# Side-chain replacements in a nanobody directed at a DUF86 domain-containing protein

The target was a DUF86 domain-containing protein with the sequence: MSEKGLEREWRFYIDDMVGFGEKVLSYTDGLDQIGFLNDDLIYDATLRNLELIGEAATRIPDEVRQRYPEVPWRLIIATRNRLIHAYLGIDEDTVWSIIQDNVPELLEYLKTIRNESKVDISTENDLFD

The starting nanobody, numbered sequentially along the chain, was: EVQLVESGGGLVQPGGSLRLSCAASGRTSSINVMAWYRQAPGKGRELVAGILNSGRTDYADSVKGRFTISRDNAKNTLYLQMNSLRPEDTAVYYCAAVTWAMLGSDRYLPENLQYWGQGTLVTVSS

The predicted pose of the binder on its target:
Amino acid sequence: MSEKGLEREWRFYIDDMVGFGEKVLSYTDGLDQIGFLNDDLIYDATLRNLELIGEAATRIPDEVRQRYPEVPWRLIIATRNRLIHAYLGIDEDTVWSIIQDNVPELLEYLKTIRNESKVDISTENDLFD
Amino acid sequence: EVQLVESGGGLVQPGGSLRLSCAASGRTSSINVMAWYRQAPGKGRELVAGILNSGRTDYADSVKGRFTISRDNAKNTLYLQMNSLRPEDTAVYYCAAVTWAMLGSDRYLPENLQYWGQGTLVTVSS
């Protein structure tokens, strides 16, 4: 498989992770933790998008994950795995902390990765030095 | 990026005390969990104690009542006060940290920690 084809495919999943993260922040905008926990529709929709972030992360090739080690890929995927079993009970303080602290920081990293991928393409001139 | 540097290890007699320190540098404001692990010869790395940014502490059963974990956020330093030391406490002690908030009981699995120090040797021997 060509490197160009692999680069295009994983960038699609980076874009998906950004979109899901933006929905997490949009759905919880203006809420405190009590408001979030007491709105079943927002709660369920937010957890679904957190899960989808981790699902998309599983589709990122290991060599890409190794290129960007500042993203905690393992922990993001582990969050998805725990959310699949949320009906067995879940640490709601930790979920709220992920939403408030970790998702915004993750979005910054993912947007940087997306921009670096565009820069990598535009710096193909380095191949002719 | 977070860098962790341990200090305070050494040789001590049974019943003695040591205080370990772990200085954190870099992007330390985002650290969610810090913990001490130890590895005895021929054994895997095991949790000794952990502390969350909320102030919650967790201890391995083998050290409860003898060890105290604490964190000085102003100095970005993690401490482990070890009292009533025993020969079975002999190990290399490691400081570890992670920025992502962790769900569930696997919070302290070593593979879930992002940053590790170099380790400091504690030997408890008469």

Binding was never measured, and all structures and outcomes described here were computed predictions.

## CDR3 and the flanking CDR1 contacts

The first mutant carried V98M+T99F+W100Q in CDR3. In the starting design, the initial template, V98 grazed target L75 and T99 made a backbone hydrogen bond to target N102. W100 lay against target P72, L75, I76, I98, N102 and L106 and hydrogen-bonded to T79. The mutant ranked far worse and could not be placed reliably on the target. Losing a large aromatic ring from a mostly hydrophobic pocket was a plausible cause, although the replacements were not separated.

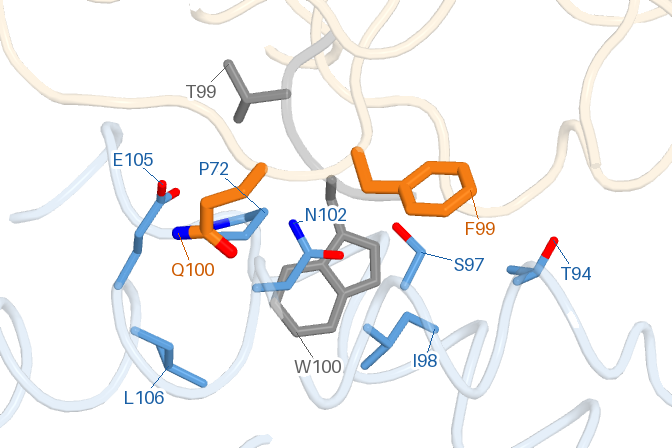
W100Q and T99F near target P72, I98, N102 and L106, with old side chains in gray, new ones in orange and target residues in blue. Each close-up shows one of several predicted models, with close polar atoms joined by dashes; a bond that most other predictions lack is treated as absent in the text.

R27Q+N32G+L103D altered CDR1 and CDR3 together. R27 had formed a salt bridge with target E105 and a hydrogen bond to Y109, N32 had brushed target S97, and L103 had rested on target T79, R82, I90, T94 and I98. The combination was predicted to be tolerated, ranking about level with the template, which was retained. Q27 kept little contact, but D103 paired with target R82 and hydrogen-bonded to the backbone of the like-charged D91. New polar contacts, including one from binder N53 to target D101, may have offset the losses.

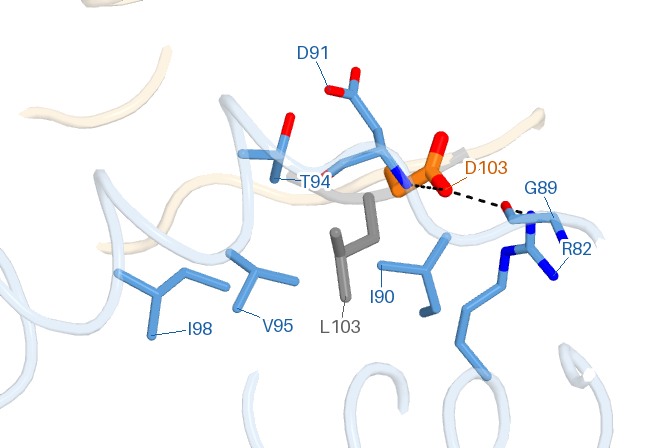
L103D beside target R82, I90, D91 and T94.

In S30K+M102T+N112S, the CDR1 serine had lightly touched target E105, while both CDR3 residues had leaned on target L75. This mutant was a poorer predicted binder and had no dependable pose. The shorter, polar side chains at 102 and 112 may have covered the leucine less well, though the lysine could also have contributed.

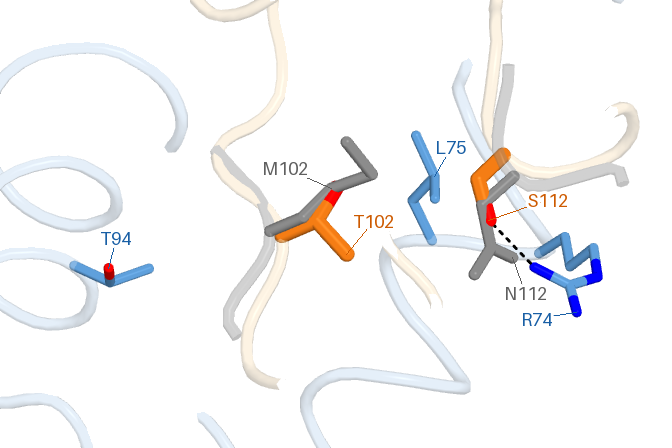
N112S and M102T with target R74, L75 and T94.

R27N+T99V+G104L replaced the arginine that reached target E105 and Y109, the threonine whose backbone bonded to target N102, and a glycine at the margin of target R82. It ranked worse than the template. Its placement was too uncertain for contacts to explain the result, but a leucine might have restricted a loop shape that glycine allowed.

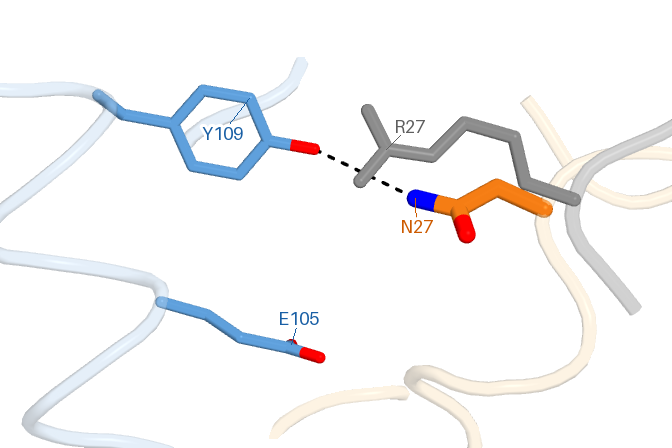
R27N near target E105 and Y109.

R27H+W100L+N112Y changed the same arginine, the tryptophan between target P72 and I98, and the asparagine against target L75. The set was predicted to be damaging, and no reliable complex emerged. Leucine is hydrophobic but lacks the breadth and hydrogen-bond donor of an indole, which may account for part of the loss.

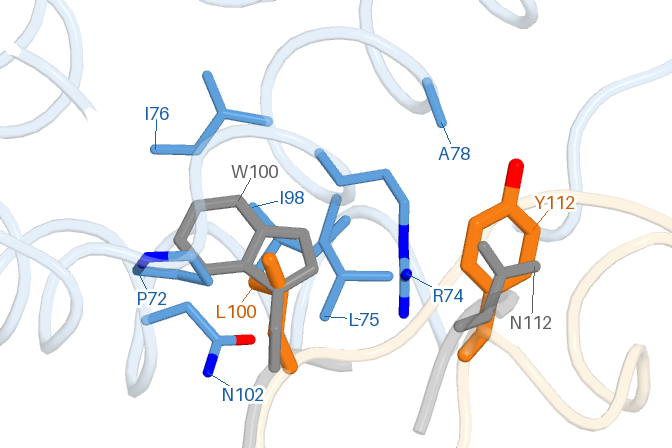
W100L and N112Y among target P72, R74, L75, I76 and I98.

## The CDR3 tip and the target helix bearing D101 and N102

The single replacement M102P affected a CDR3 methionine lying on target L75. The mutant ranked far better and became the template. Proline kept the L75 contact, while binder S30 gained hydrogen bonds to target N102 and E105 and binder S54 settled against target D93. Some contacts disappeared, including the backbone bond from binder A101 to target N102. Because proline restricts the backbone, the gain may have reflected a loop conformation that seated this particular design better.

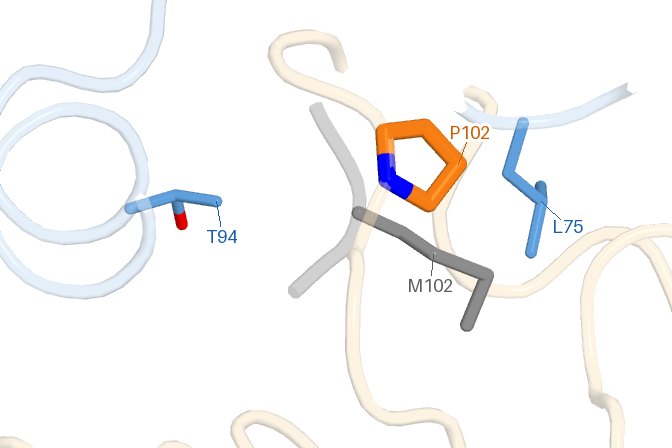
M102P with target L75 and T94.

On the proline template, R27E+N53R+L103Q spanned all three loops. R27 now only skimmed target E105 and E108, as N53 did target S97 and D101, whereas L103 nestled among target T79, R82, L83, I90, T94 and V95 and shared a backbone hydrogen bond with D91. The result was a far poorer predicted binder with no trustworthy pose. Repulsion between E27 and the target glutamates was one possible cause. Polarity at 103 was a less sufficient explanation, since aspartate had been accommodated there earlier.

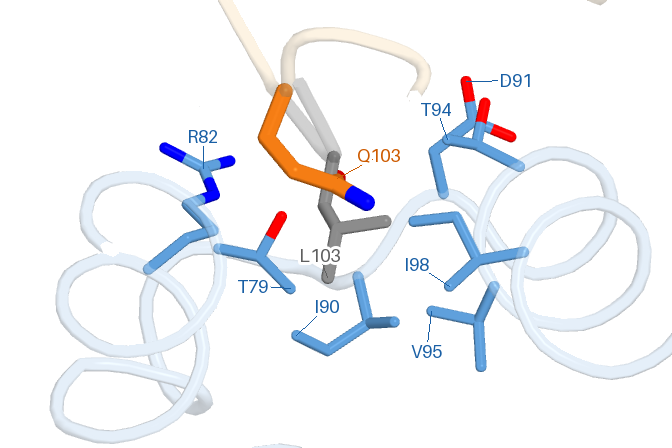
L103Q amid target T79, R82, I90, D91, T94 and V95.

N32R exchanged a CDR1 asparagine that hydrogen-bonded to target N102 in the template. On its own, this replacement ranked worse. The arginine formed a salt bridge with target E105, but the bridge between binder R56 and target D91 was lost, along with the binder's S54 contact with target D93 and S30 backbone bond to target N102. In this background, the new ion pair apparently did not repay the rearrangement.

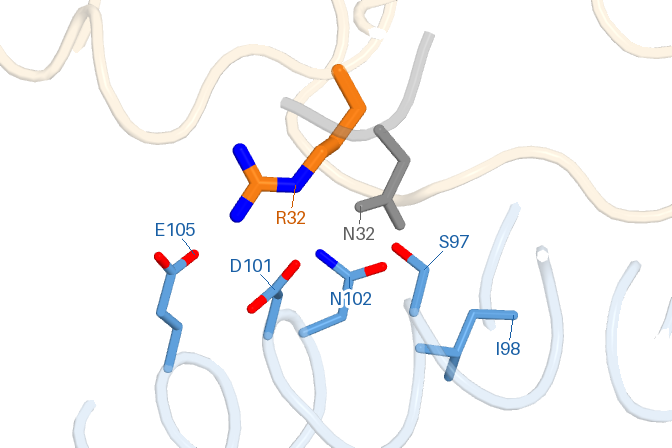
N32R facing target S97, D101, N102 and E105.

In S54N+A101Y+L113F, S54 of CDR2 had touched target D93, A101 had scarcely reached target T79, T94 and I98, and L113 had no persistent target contact. The mutant ranked about the same, so the template was unchanged. Y101 lay across target S97, I98 and D101, with a hydrogen bond to D101 and a backbone bond to N102. N54 only grazed target S97, and F113 remained uninvolved. Binder S30 lost its bonds to target N102 and E105, perhaps cancelling the benefit of the added packing.

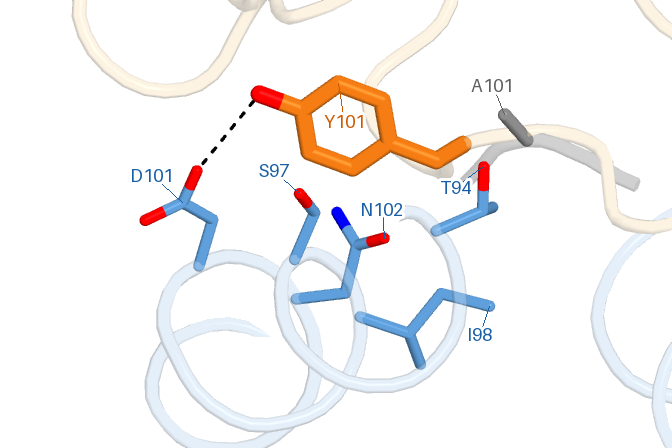
A101Y alongside target S97, I98, D101 and N102.

S30K+G104W+Q114M removed the serine bonded to target N102 and E105, the glycine near target R82, and a glutamine resting on target L75. These replacements were predicted to be severely damaging. All three new side chains nevertheless found partners: K30 met target E105, W104 met target L75, A78 and T79, and M114 met target P72 and L75. The serine's hydrogen bonds and the salt bridge from binder R56 to target D91 were gone, suggesting that extra bulk was a poor substitute here.

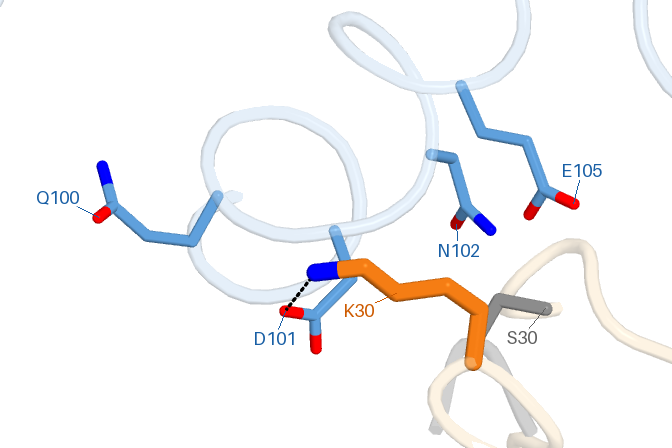
S30K next to target D101, N102 and E105.

N32R+A101F+P102M changed the asparagine bonded to target N102, the alanine just within reach of target T94 and I98, and the proline on target L75. This mutant was a better predicted binder and was adopted as the template. R32 lay against target D101 and paired with E105, F101 covered target S97, D101 and N102, and the restored M102 touched target L75 and A78. Binder G104 and R107 gained hydrogen bonds to target D91 and T94, respectively. Since R32 and M102 had each fared worse in single comparisons, the phenylalanine or its interplay with them was a likely source of the gain, though it was not tested alone.

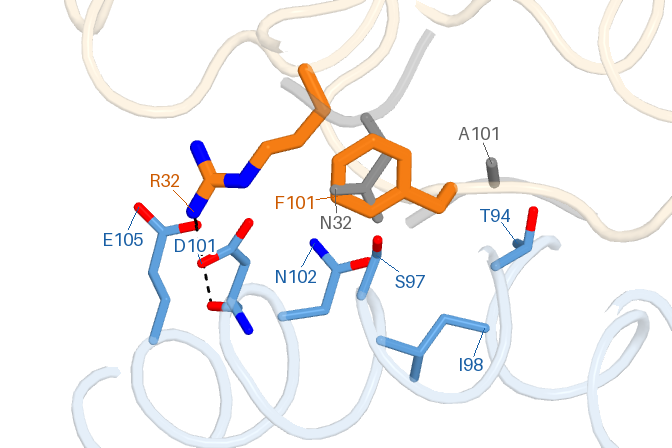
A101F and N32R along target S97, D101, N102 and E105.

## The pocket around target L75 and I98

W100Y altered only the tryptophan, which still contacted target P72, L75, I76, I98, N102 and L106 and hydrogen-bonded to T79. The mutant ranked far worse, and its position on the target was unresolved. Here the loss could be assigned to one residue. An aromatic ring was evidently insufficient, probably because tyrosine reproduces neither the shape of the indole nor the position of its donor.

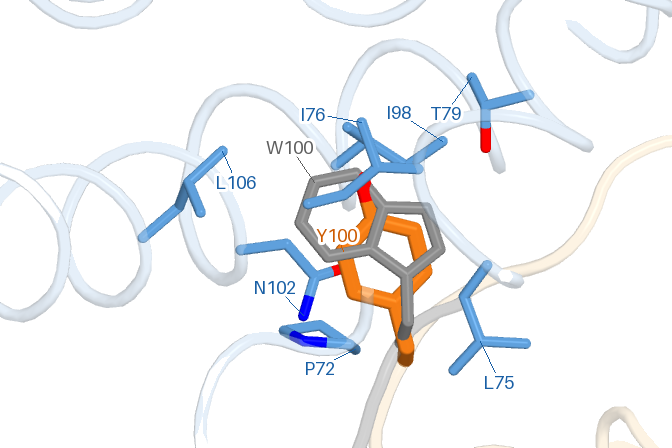
W100Y surrounded by target P72, L75, I76, T79, I98 and L106.

W100L+M102F+R107T changed that tryptophan, the methionine on target L75 and A78, and an arginine that formed a salt bridge with target D91 and a hydrogen bond to T94. A far poorer predicted binder resulted, without a credible pose. An underfilled pocket would be consistent with the other replacements at 100, and removing the arginine's charge may have compounded it.

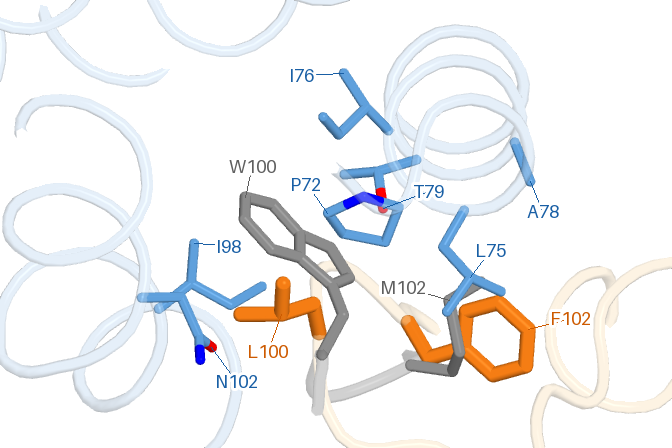
W100L and M102F near target L75, I76, A78, T79 and I98.

R32H+W100M+E111H replaced the tryptophan together with the arginine against target D101 and E105 and a glutamate whose backbone bonded to target R74. The combination was predicted to be strongly damaging. No contacts could be assigned with confidence, but a flexible methionine seemed unlikely to stand in for a rigid, flat ring, and a largely neutral histidine would be a poor partner for target E105.

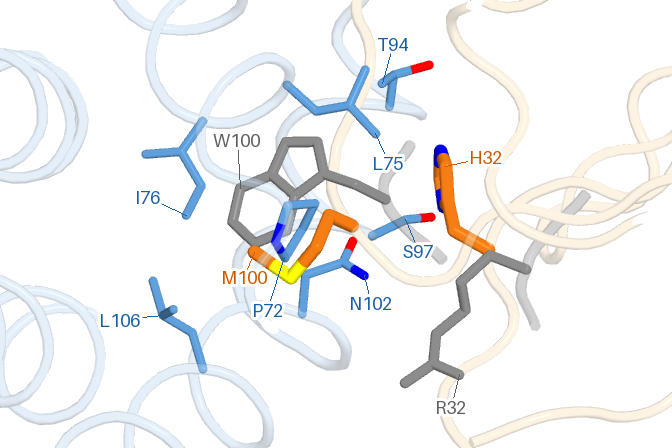
W100M and R32H with target P72, L75, S97, N102 and L106.

## The surface from target D91 to N102

T99G+G104R+R107L involved three hydrogen-bonding residues of CDR3. T99 and G104 made backbone bonds to target N102 and D91, respectively, and R107 engaged target D91 and T94. The mutant ranked far worse than the template and yielded no reliable arrangement. Leucine could not have preserved the salt bridge, and moving a glycine from 104 to 99 may have disturbed the loop.

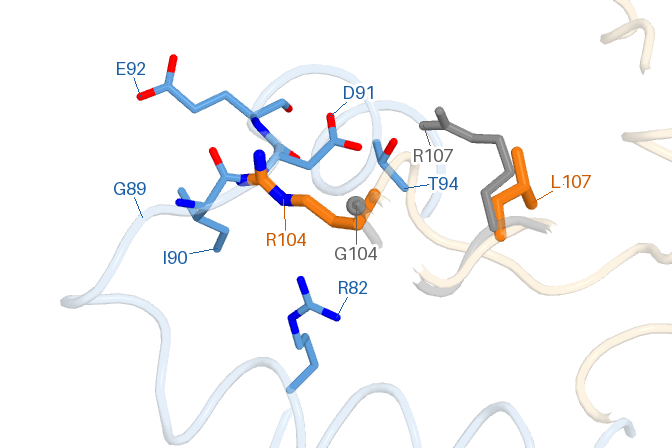
G104R and R107L, laid onto the template's pose, near target R82, D91, E92 and T94.

In S54N+V98S+F101Y, S54 had no lasting target contact, V98 barely reached target L75, and F101 covered target S97, D101 and N102. The set was predicted to be advantageous and was carried forward. Y101 retained the phenylalanine's contacts, extended to target T94 and I98, and hydrogen-bonded to D101. N54 bonded to target S97 and S98 stayed marginal, while binder S30 lost a bond to target Y109. The added polar contacts plausibly suited this helix, but no replacement was isolated, and N54 and Y101 had brought no net gain in an earlier combination.

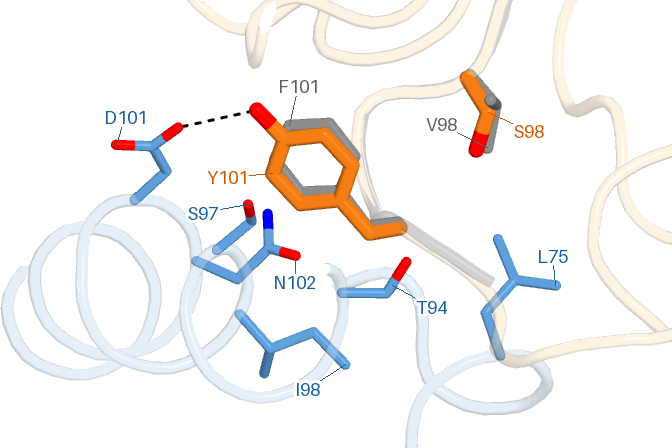
F101Y and V98S with target L75, T94, S97, I98, D101 and N102.

## The interface as a whole

This mutant was the best design overall. It differed from the start by N32R+S54N+V98S+A101Y, ranked far better than it, and had a confidently predicted interface.

Its sequence was: EVQLVESGGGLVQPGGSLRLSCAASGRTSSIRVMAWYRQAPGKGRELVAGILNNGRTDYADSVKGRFTISRDNAKNTLYLQMNSLRPEDTAVYYCAASTWYMLGSDRYLPENLQYWGQGTLVTVSS

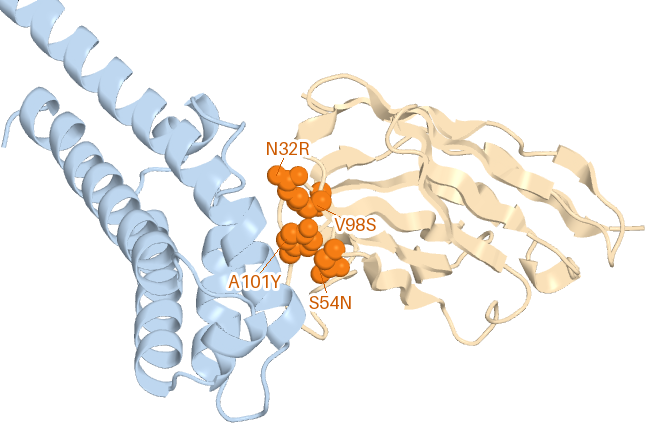
The whole final complex, with the target in pale blue, the binder in pale orange and side chains that differ from the start as orange spheres.

The predictions favored an interface carried by CDR3, above all by tryptophan at binder position 100 in the pocket lined by target P72, L75, I76, I98 and L106. Every mutant lacking it ranked worse. The best designs placed an aromatic residue at 101 along target S97, D101 and N102, where tyrosine could add a hydrogen bond. Position 102 covered target L75 with proline or methionine, proline being much preferred in the starting background. Leucine at 103 packed between target R82 and I98, although aspartate was tolerated in one combination.

Around this core, the favored designs met acidic target residues with polar or basic partners: binder S30 and R32 at target E105, and binder R107 at target D91. R32 appeared in improved designs only alongside an aromatic 101 and M102. The predictions argued against replacing W100, even conservatively. Less directly, because the evidence came from combined replacements, they also disfavored bulky residues in place of G104, lysine at 30, glutamate at 27, and the loss of T99, R107 or N112 from the binder.